User: The target is a DUF3800 domain-containing protein.

Target sequence: MTTKTQQIVFIDDSGDPGFNIANGATTHFVIACIVFNDTLVAEETAIAIKKYRRSLGFSDRSEFKFAKSSDAIKIGFLKIIAKYDFRIRAVVVDKHRIRSQELQTSHDSFYNYFIKQVLLHSKGSLKDSKIRLDGHGNKLFKKNLTTYLRRELNNRHKKIMRNMRLVDSTQDVLIQMADMIAGAIRRSCDKNKPENKIYRQLINKKIEDCWEFK

Starting binder sequence: MEPPFDSFADLLMQVLAAMFKGDYERLERLARIARDLLDTGAYVPSSEATRQFYNAILDDGEEFLRRR

In silico complex, binder last:
């Protein structure tokens, strides 16, 4: 590396996106952080995804979503991105085994805390990173998350977060990539489907950390 | 006879909830139980990465107690 590169991180989740467990139905929740050490590699990956989309005959407005993609599309997508230099940091929460009533009053705090932990405990590998998060959903919650992360990840002696921006997933194929990866990881936790792990296996070498909260 | 939690994750969620609410007495009590389970091997995390994640949570709890 002969020049300074800029890190960029894309974050999405799979399962119940809120920790508002009124009926406790969702069994697993996944947060996936997709880390590119070099924004140029992120751009190359985005181009590859857009080319794949066109090869399927899809319009430039079509959005990749793990839950709505066919098996062939999931596999093709994951094989293509696996060629690029990125890493995955993730946490998996088994919500089915959690009965504390205090979770119902602190759901946003848990979500914020888990994202902070994934970004903070990277053994120093995340520095001055641009962070991108899907802007769909509760905008106040996402604004509060931004404020929380800036406070927790940055101080006089360390700067992990350069900025955080909410992006429109319909316009950002790298957020769609994060959705596909979070979905692949969550699918691997579904023990009722014997082939549940085939999608995660395609990106397994990219998984730097996957913490299991169970 | 049954523990006040269904799983180790439930125990740690209660630790975090106590920390978020500033319930220092509850935090200290639950965090001690969780640390003991990890240190004695009564609970074994699924991976070394997960063990480190759990210890980081408990370290945060101890730091929170130190600053009260």
């Amino acid at each position: 590396m002969t020049t300074k590169t800029q890190q960029i991180v894309f974050i999405d989740d799979s399962g119940d996106p809120g920790f508002n467990i009124a009926n406790g139905a969702t069994t697993h929740f996944v947060i996936a952080c997709i880390v590119f050490n070099d924004t140029l590699v992120a751009e190359e990956t985005a181009i590859a995804i857009k080319k794949y989309r066109r090869s399927l005959g899809f319009s430039d407005r079509s959005e990749f979503k793990f839950a709505k993609s066919s098996d062939a599309i999931k596999i093709g997508f994951l094989k293509i991105i696996a060629k690029y230099d990125f890493r995955i940091r993730a946490v998996v929460v088994d919500k089915h085994r959690i009965r504390s009533q205090e979770l119902q009053t602190s759901h946003d705090s848990f979500y914020n805390y888990f994202i902070k932990q994934v970004l903070l405990h990277s053994k120093g590998s995340l520095k001055d990173s641009k962070i991108r998060l899907d802007g769909h959903g509760n905008k106040l919650f996402k604004k509060n998350l931004t404020t929380y992360l800036r406070r927790e990840l940055n101080n006089r002696h360390k700067k992990i977060m350069r900025n955080m921006r909410l992006v429109d997933s319909t316009q950002d194929v790298l957020i769609q990539m994060a959705d596909m990866i979070a979905g692949a990881i969550r699918r691997s936790c579904d023990k009722n489907k014997p082939e549940n792990k085939i999608y995660r296996q395609l990106i397994n070498k990219k998984i730097e950390d996957c913490w299991e909260f169970k | 006879m049954e523990p006040p939690f269904d799983s180790f994750a439930d125990l740690l969620m209660q630790v975090l909830a106590a920390m978020f609410k500033g319930d220092y007495e509850r935090l200290e009590r639950l965090a001690r139980i969780a640390r003991d389970l990890l240190d004695t091997g009564a609970y074994v995390p699924s991976s070394e990465a997960t063990r480190q994640f759990y210890n980081a949570i408990l370290d945060d709890g101890e730091e929170f107690l130190r600053r009260r």

All structures and binding effects here come from computation, not measurement.

The first design makes the changes L16F, F20Y and Y43R. The binder's L16 and F20 rest against the target's F110 and Y113, and Y43 hydrogen-bonds to the backbone of target K214. What is the predicted net effect on binding?

Reply: A large net loss, so the starting binder remains the parent. F16 keeps its contacts, but Y20 leaves the target's aromatic rings and hydrogen-bonds to S109, while R43 finds no steady partner. Losing ring contact and a backbone bond probably both matter.

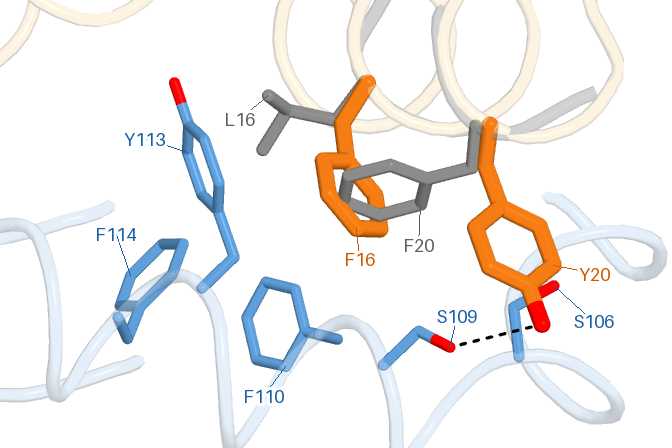
L16F and F20Y near target S109, F110 and Y113, with old side chains gray, new ones orange and target residues blue. Only one of the repeated predictions is pictured each time, with dashes for its possible hydrogen bonds; the text follows the consensus of the predictions, so the two can differ.

User: Next come P3E, F20E and K21R. P3's backbone bonds to target R99, F20 covers S109, F110 and Y113, and K21 grazes E102. Does this design hold the target more tightly?

Reply: Seemingly not; its predicted grip loosens greatly. E3 loses its contact, R21 only brushes target E102, and E20 trades the rings for hydrogen bonds to S106 and S109. A carboxylate is probably a poor cover for aromatic surface.

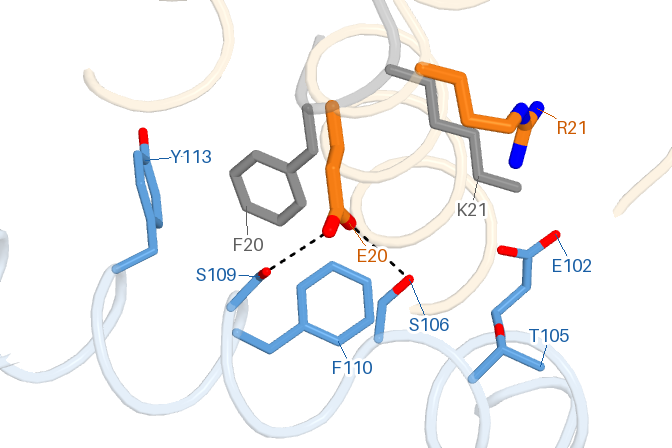
F20E and K21R near target E102, S106, S109, F110 and Y113.

User: Are S7R, D10N and Q14M expected to increase affinity? S7 and D10 hydrogen-bond to the target's backbone, at R97 and at R99 and S100 respectively, and Q14 touches S100.

Reply: No; a large decrease is expected. R7 and M14 make no lasting contact, and N10 keeps only the bond to target S100. The short polar originals likely suit this loop's exposed backbone.

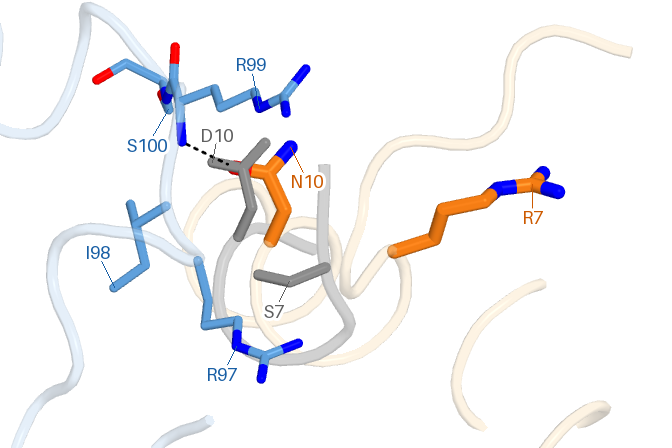
D10N and S7R beside target R97, I98, R99 and S100.

User: State how K21E, R26E and A49K alter the interaction. K21 grazes target E102, R26 forms a salt bridge with it, and A49 skims D209 and W211.

Reply: The modelled interaction is greatly diminished. K49 gains a salt bridge to target D209, but neither glutamate engages, and binder T50 loses its bond to the E212 backbone. Replacing positive charges with negative ones near E102 plausibly outweighs the gain.

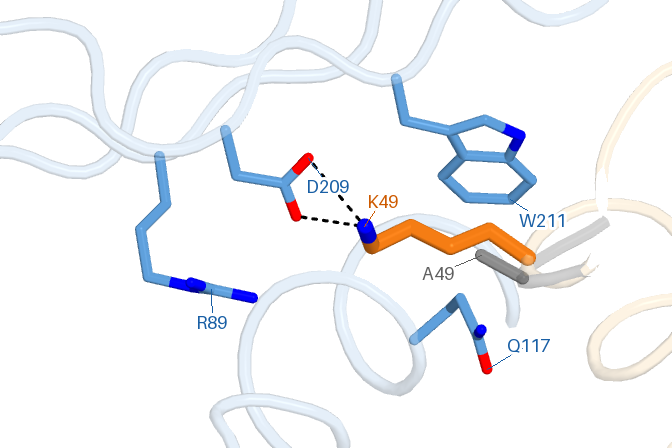
A49K near target D209 and W211, with the old binder laid onto the new pose.

User: Imagine the parent with F5M, F53Y and D60N. F5 brushes target R99, F53 nestles among V91, F114, Q117, W211 and F213, and D60 hydrogen-bonds to Y113 and pairs with K116. How would affinity compare?

Reply: Predicted affinity is far lower, and the binding arrangement is too uncertain to read contacts from. A hydroxyl in a mostly hydrophobic pocket and the lost charge at binder position 60 are possible causes.

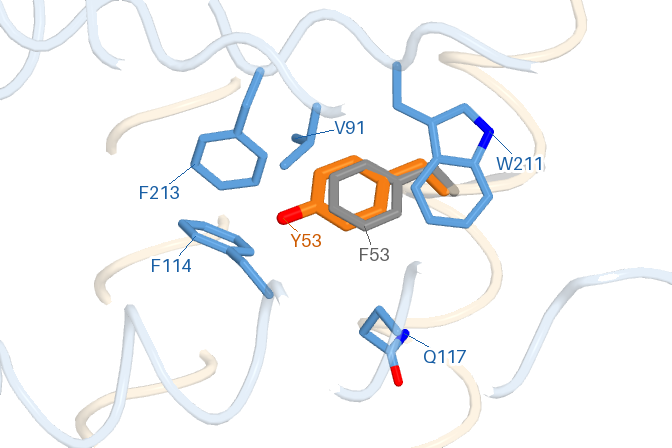
F53Y among target V91, F114, W211 and F213, with the variant laid onto the earlier design's pose.

User: What is the net effect of F5L, D6N and D60E? F5 hardly reaches target R99, while D6 and D60 form salt bridges with R99 and K116.

Reply: A large net loss is predicted. L5 makes no steady contact, and N6 loses its salt bridge but bonds to the target's H96 and R97 backbone. E60 keeps its partners but lies near target E152, so repulsion may contribute.

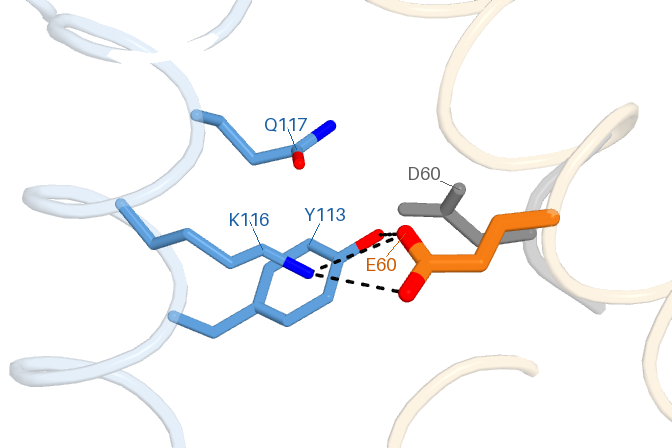
D60E beside target Y113, K116 and Q117.

User: Does a design with K21R, A49R and A56S hold on more tightly? K21 and A49 only skim the target, near E102 and D209, and A56 touches H121.

Reply: Seemingly yes; the predicted grip tightens, and this becomes the parent. R21 forms a salt bridge with target E102, R49 forms one with D209 despite nearby K123, and S56 hydrogen-bonds to Q117. Adding polar partners around the hydrophobic core probably helps, though no single change can be credited.

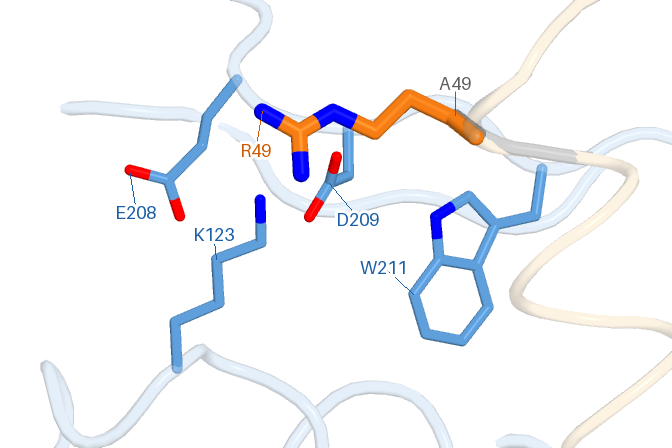
A49R near target K123, E208, D209 and W211.

User: Are A17I, S46P and S56D expected to raise affinity over this parent? A17 touches target E102, S46 hydrogen-bonds to E212, and S56 to Q117.

Reply: No; a decrease is expected. I17 reaches target F110, but P46 and D56 lose their hydrogen bonds, and binder D6 loses its salt bridge. The extra hydrophobic contact apparently cannot compensate.

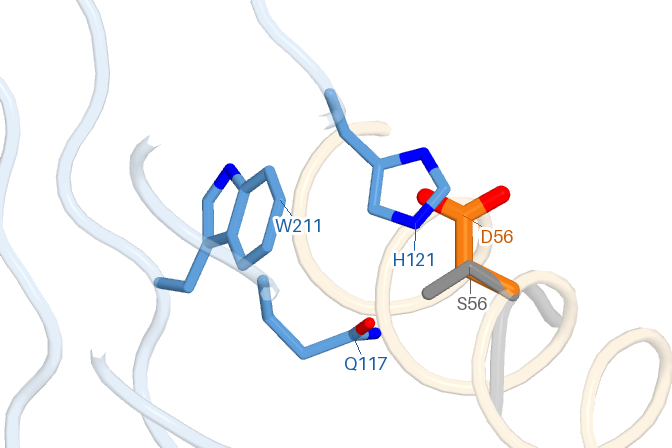
S56D near target Q117, H121 and W211.

User: How do L12E, L16Y and D60E alter the interaction? L12 lies against target F213, L16 against F110 and Y113, and D60 engages Y113, K116 and Q117.

Reply: It is predicted to be greatly diminished, with no reliable placement of the binder. Burying a charge against target F213 is a plausible cause, but the other changes may contribute.

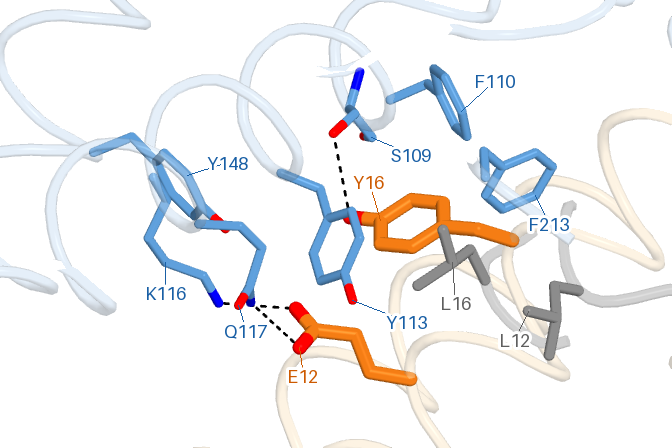
L16Y and L12E near target F110, Y113 and F213.

User: Imagine the parent with D6F, R49F and D60Y. The original residues form salt bridges with target R99, D209 and K116, respectively. How would affinity compare?

Reply: It is computed to be much lower, and how the binder would sit is unclear. Aromatic rings cannot replace those charge pairs and may also be too bulky.

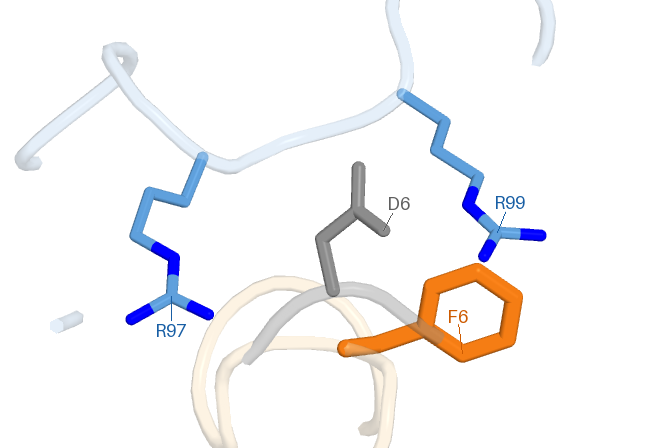
D6F near target R97 and R99, with the variant laid onto the earlier design's pose.

User: What is the net effect of D10E, L16E and S46E? D10 bonds to the target's R99 backbone, L16 contacts F110 and Y113, and S46 bonds to E212.

Reply: A large predicted loss, and the binder shifts. E10 still bonds to the loop, but E16 leaves target Y113 and E46 loses E212. Binder L12 and M13 also slip off F213 and F114, which suggests that a charge at 16 unsettles the hydrophobic core.

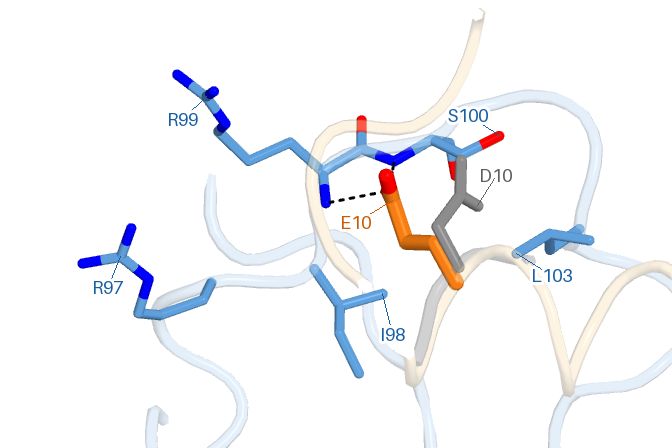
D10E beside target I98, R99 and S100, with the old binder laid onto the new pose.

User: Do P4V, D6E and D60S give a tighter hold? P4's backbone bonds to target R99, D6 pairs with R99, and D60 pairs with K116 and bonds to Y113 and Q117.

Reply: Seemingly not; the modelled hold is far looser. V4 loses contact, E6 touches target R99 without a salt bridge, and S60 keeps only Y113. Thinner polar support at both ends of the interface may explain it.

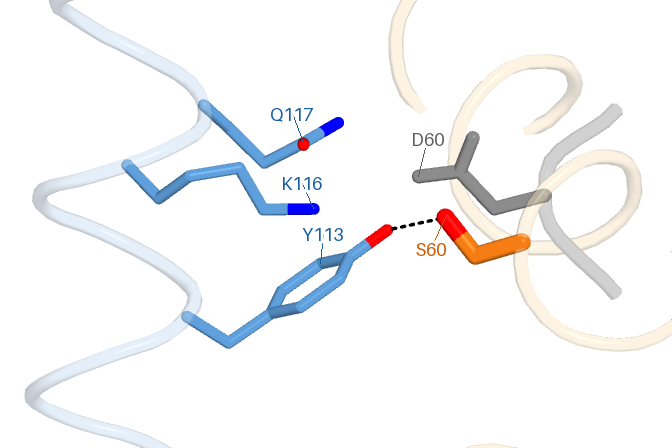
D60S beside target Y113, K116 and Q117.

User: Should D6R, M13I and I57L increase affinity? D6 pairs with target R99, M13 reaches I98, L103, F110, F114 and F213, and I57 touches Y113 and F213.

Reply: No; a decrease is expected. R6 bonds to the target's H96 backbone but sits near positive R99, I13 no longer reaches F114, and L57 keeps its contacts. Repulsion or a less complete pocket fit could be responsible.

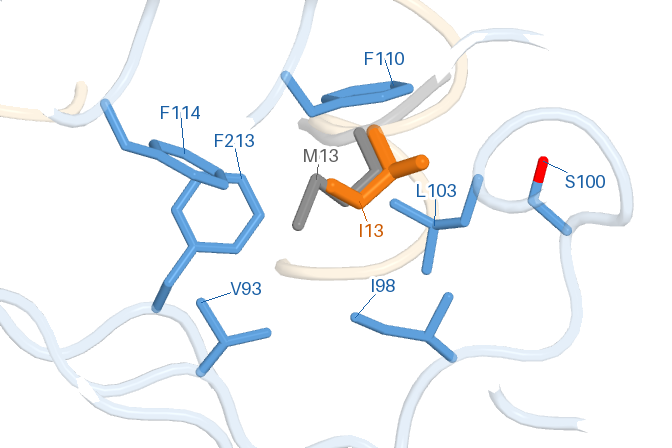
M13I among target I98, L103, F110, F114 and F213.

User: State the effect of F20N, R49L and D60E. F20 covers target F110 and Y113, R49 pairs with D209, and D60 with K116.

Reply: The predicted interaction is greatly diminished. N20 only hydrogen-bonds to target S109, L49 touches D209 and W211 without a salt bridge, and E60 again approaches E152. Uncovering the target's rings is a likely cost.

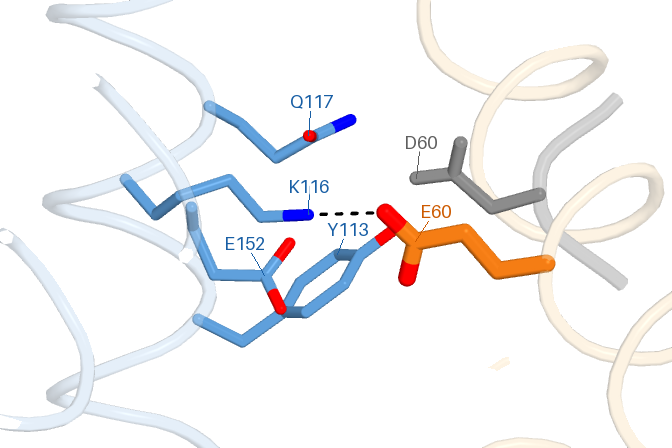
D60E near target Y113, K116, Q117 and E152.

User: Imagine F20N and D60E with S56A instead, removing the hydroxyl that bonds to target Q117. How would affinity compare with the parent's?

Reply: Far lower, by prediction. N20 again leaves the rings, A56 scarcely meets the target, and E60 loses Q117. No repulsion from target E152 appears here, which suggests it is not the main explanation for the results with E60.

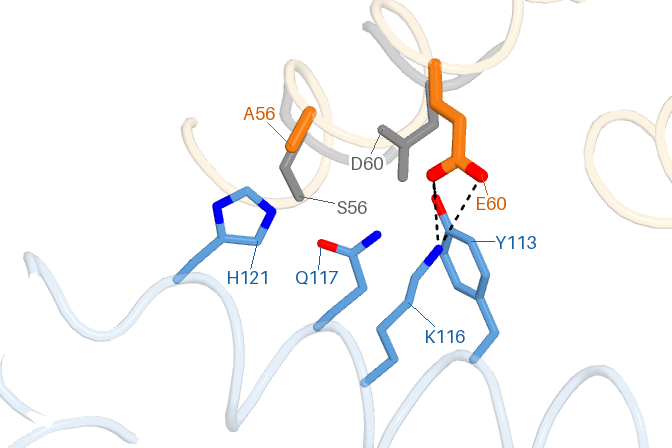
D60E and S56A near target Y113, K116, Q117 and H121.

User: What is the net effect of D6K, Q14R and R49S? D6 pairs with target R99, Q14 touches E102, and R49 pairs with D209 while lying near K123.

Reply: A net gain in binding is predicted, making this the parent. K6 bonds to the target's H96 backbone and rests against R97. R14 touches E102, though close to R99, and binder R21 gains a bond to T105. S49 hydrogen-bonds to D209 and W211 and avoids repulsion from K123, which may help. The salt bridges at 6 and 49 seem dispensable in this combination.

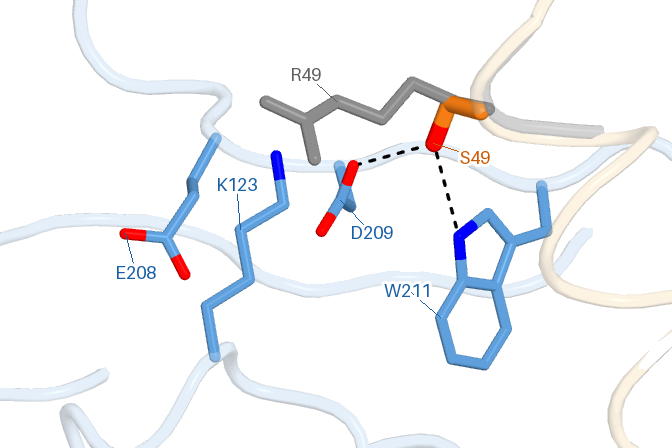
R49S near target K123, E208, D209 and W211.

User: Which design is best overall, and what does this target want?

Reply: That last design, which carries D6K, Q14R, K21R, A49S and A56S relative to the start. It is predicted to bind far better than the starting binder, and its modelled interface is confident.

Final binder sequence: MEPPFKSFADLLMRVLAAMFRGDYERLERLARIARDLLDTGAYVPSSESTRQFYNSILDDGEEFLRRR

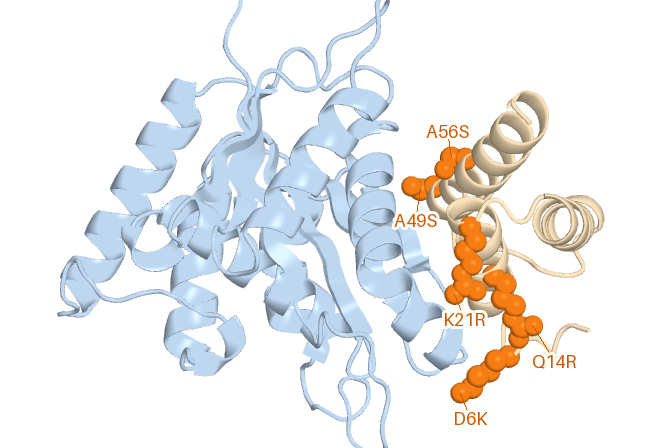
The final complex, with the target pale blue, the binder pale orange and side chains that differ from the start as orange spheres.

The predictions favor a hydrophobic core of binder L12, M13, L16, F20, F53 and I57 against the target's F110, Y113, F114 and F213. They favor a long, flexible side chain at 13 and phenylalanines at 20 and 53.

Around that core, they favor short polar residues: binder S7 and D10 for the target's R97 to R99 backbone, S46 for E212, S49 for D209 and W211, S56 for Q117, and D60 for Y113, K116 and Q117. Binder Y43, T50 and Y54 supply hydrogen bonds to the target's terminal backbone. Arginines at binder positions 14, 21 and 26 suit the area around target E102, and lysine fits at 6.

The predictions disfavor charged or polar replacements in the core, acids facing target E102, and replacing binder D60, even with glutamate. Because every design combines several changes, each preference remains an inference.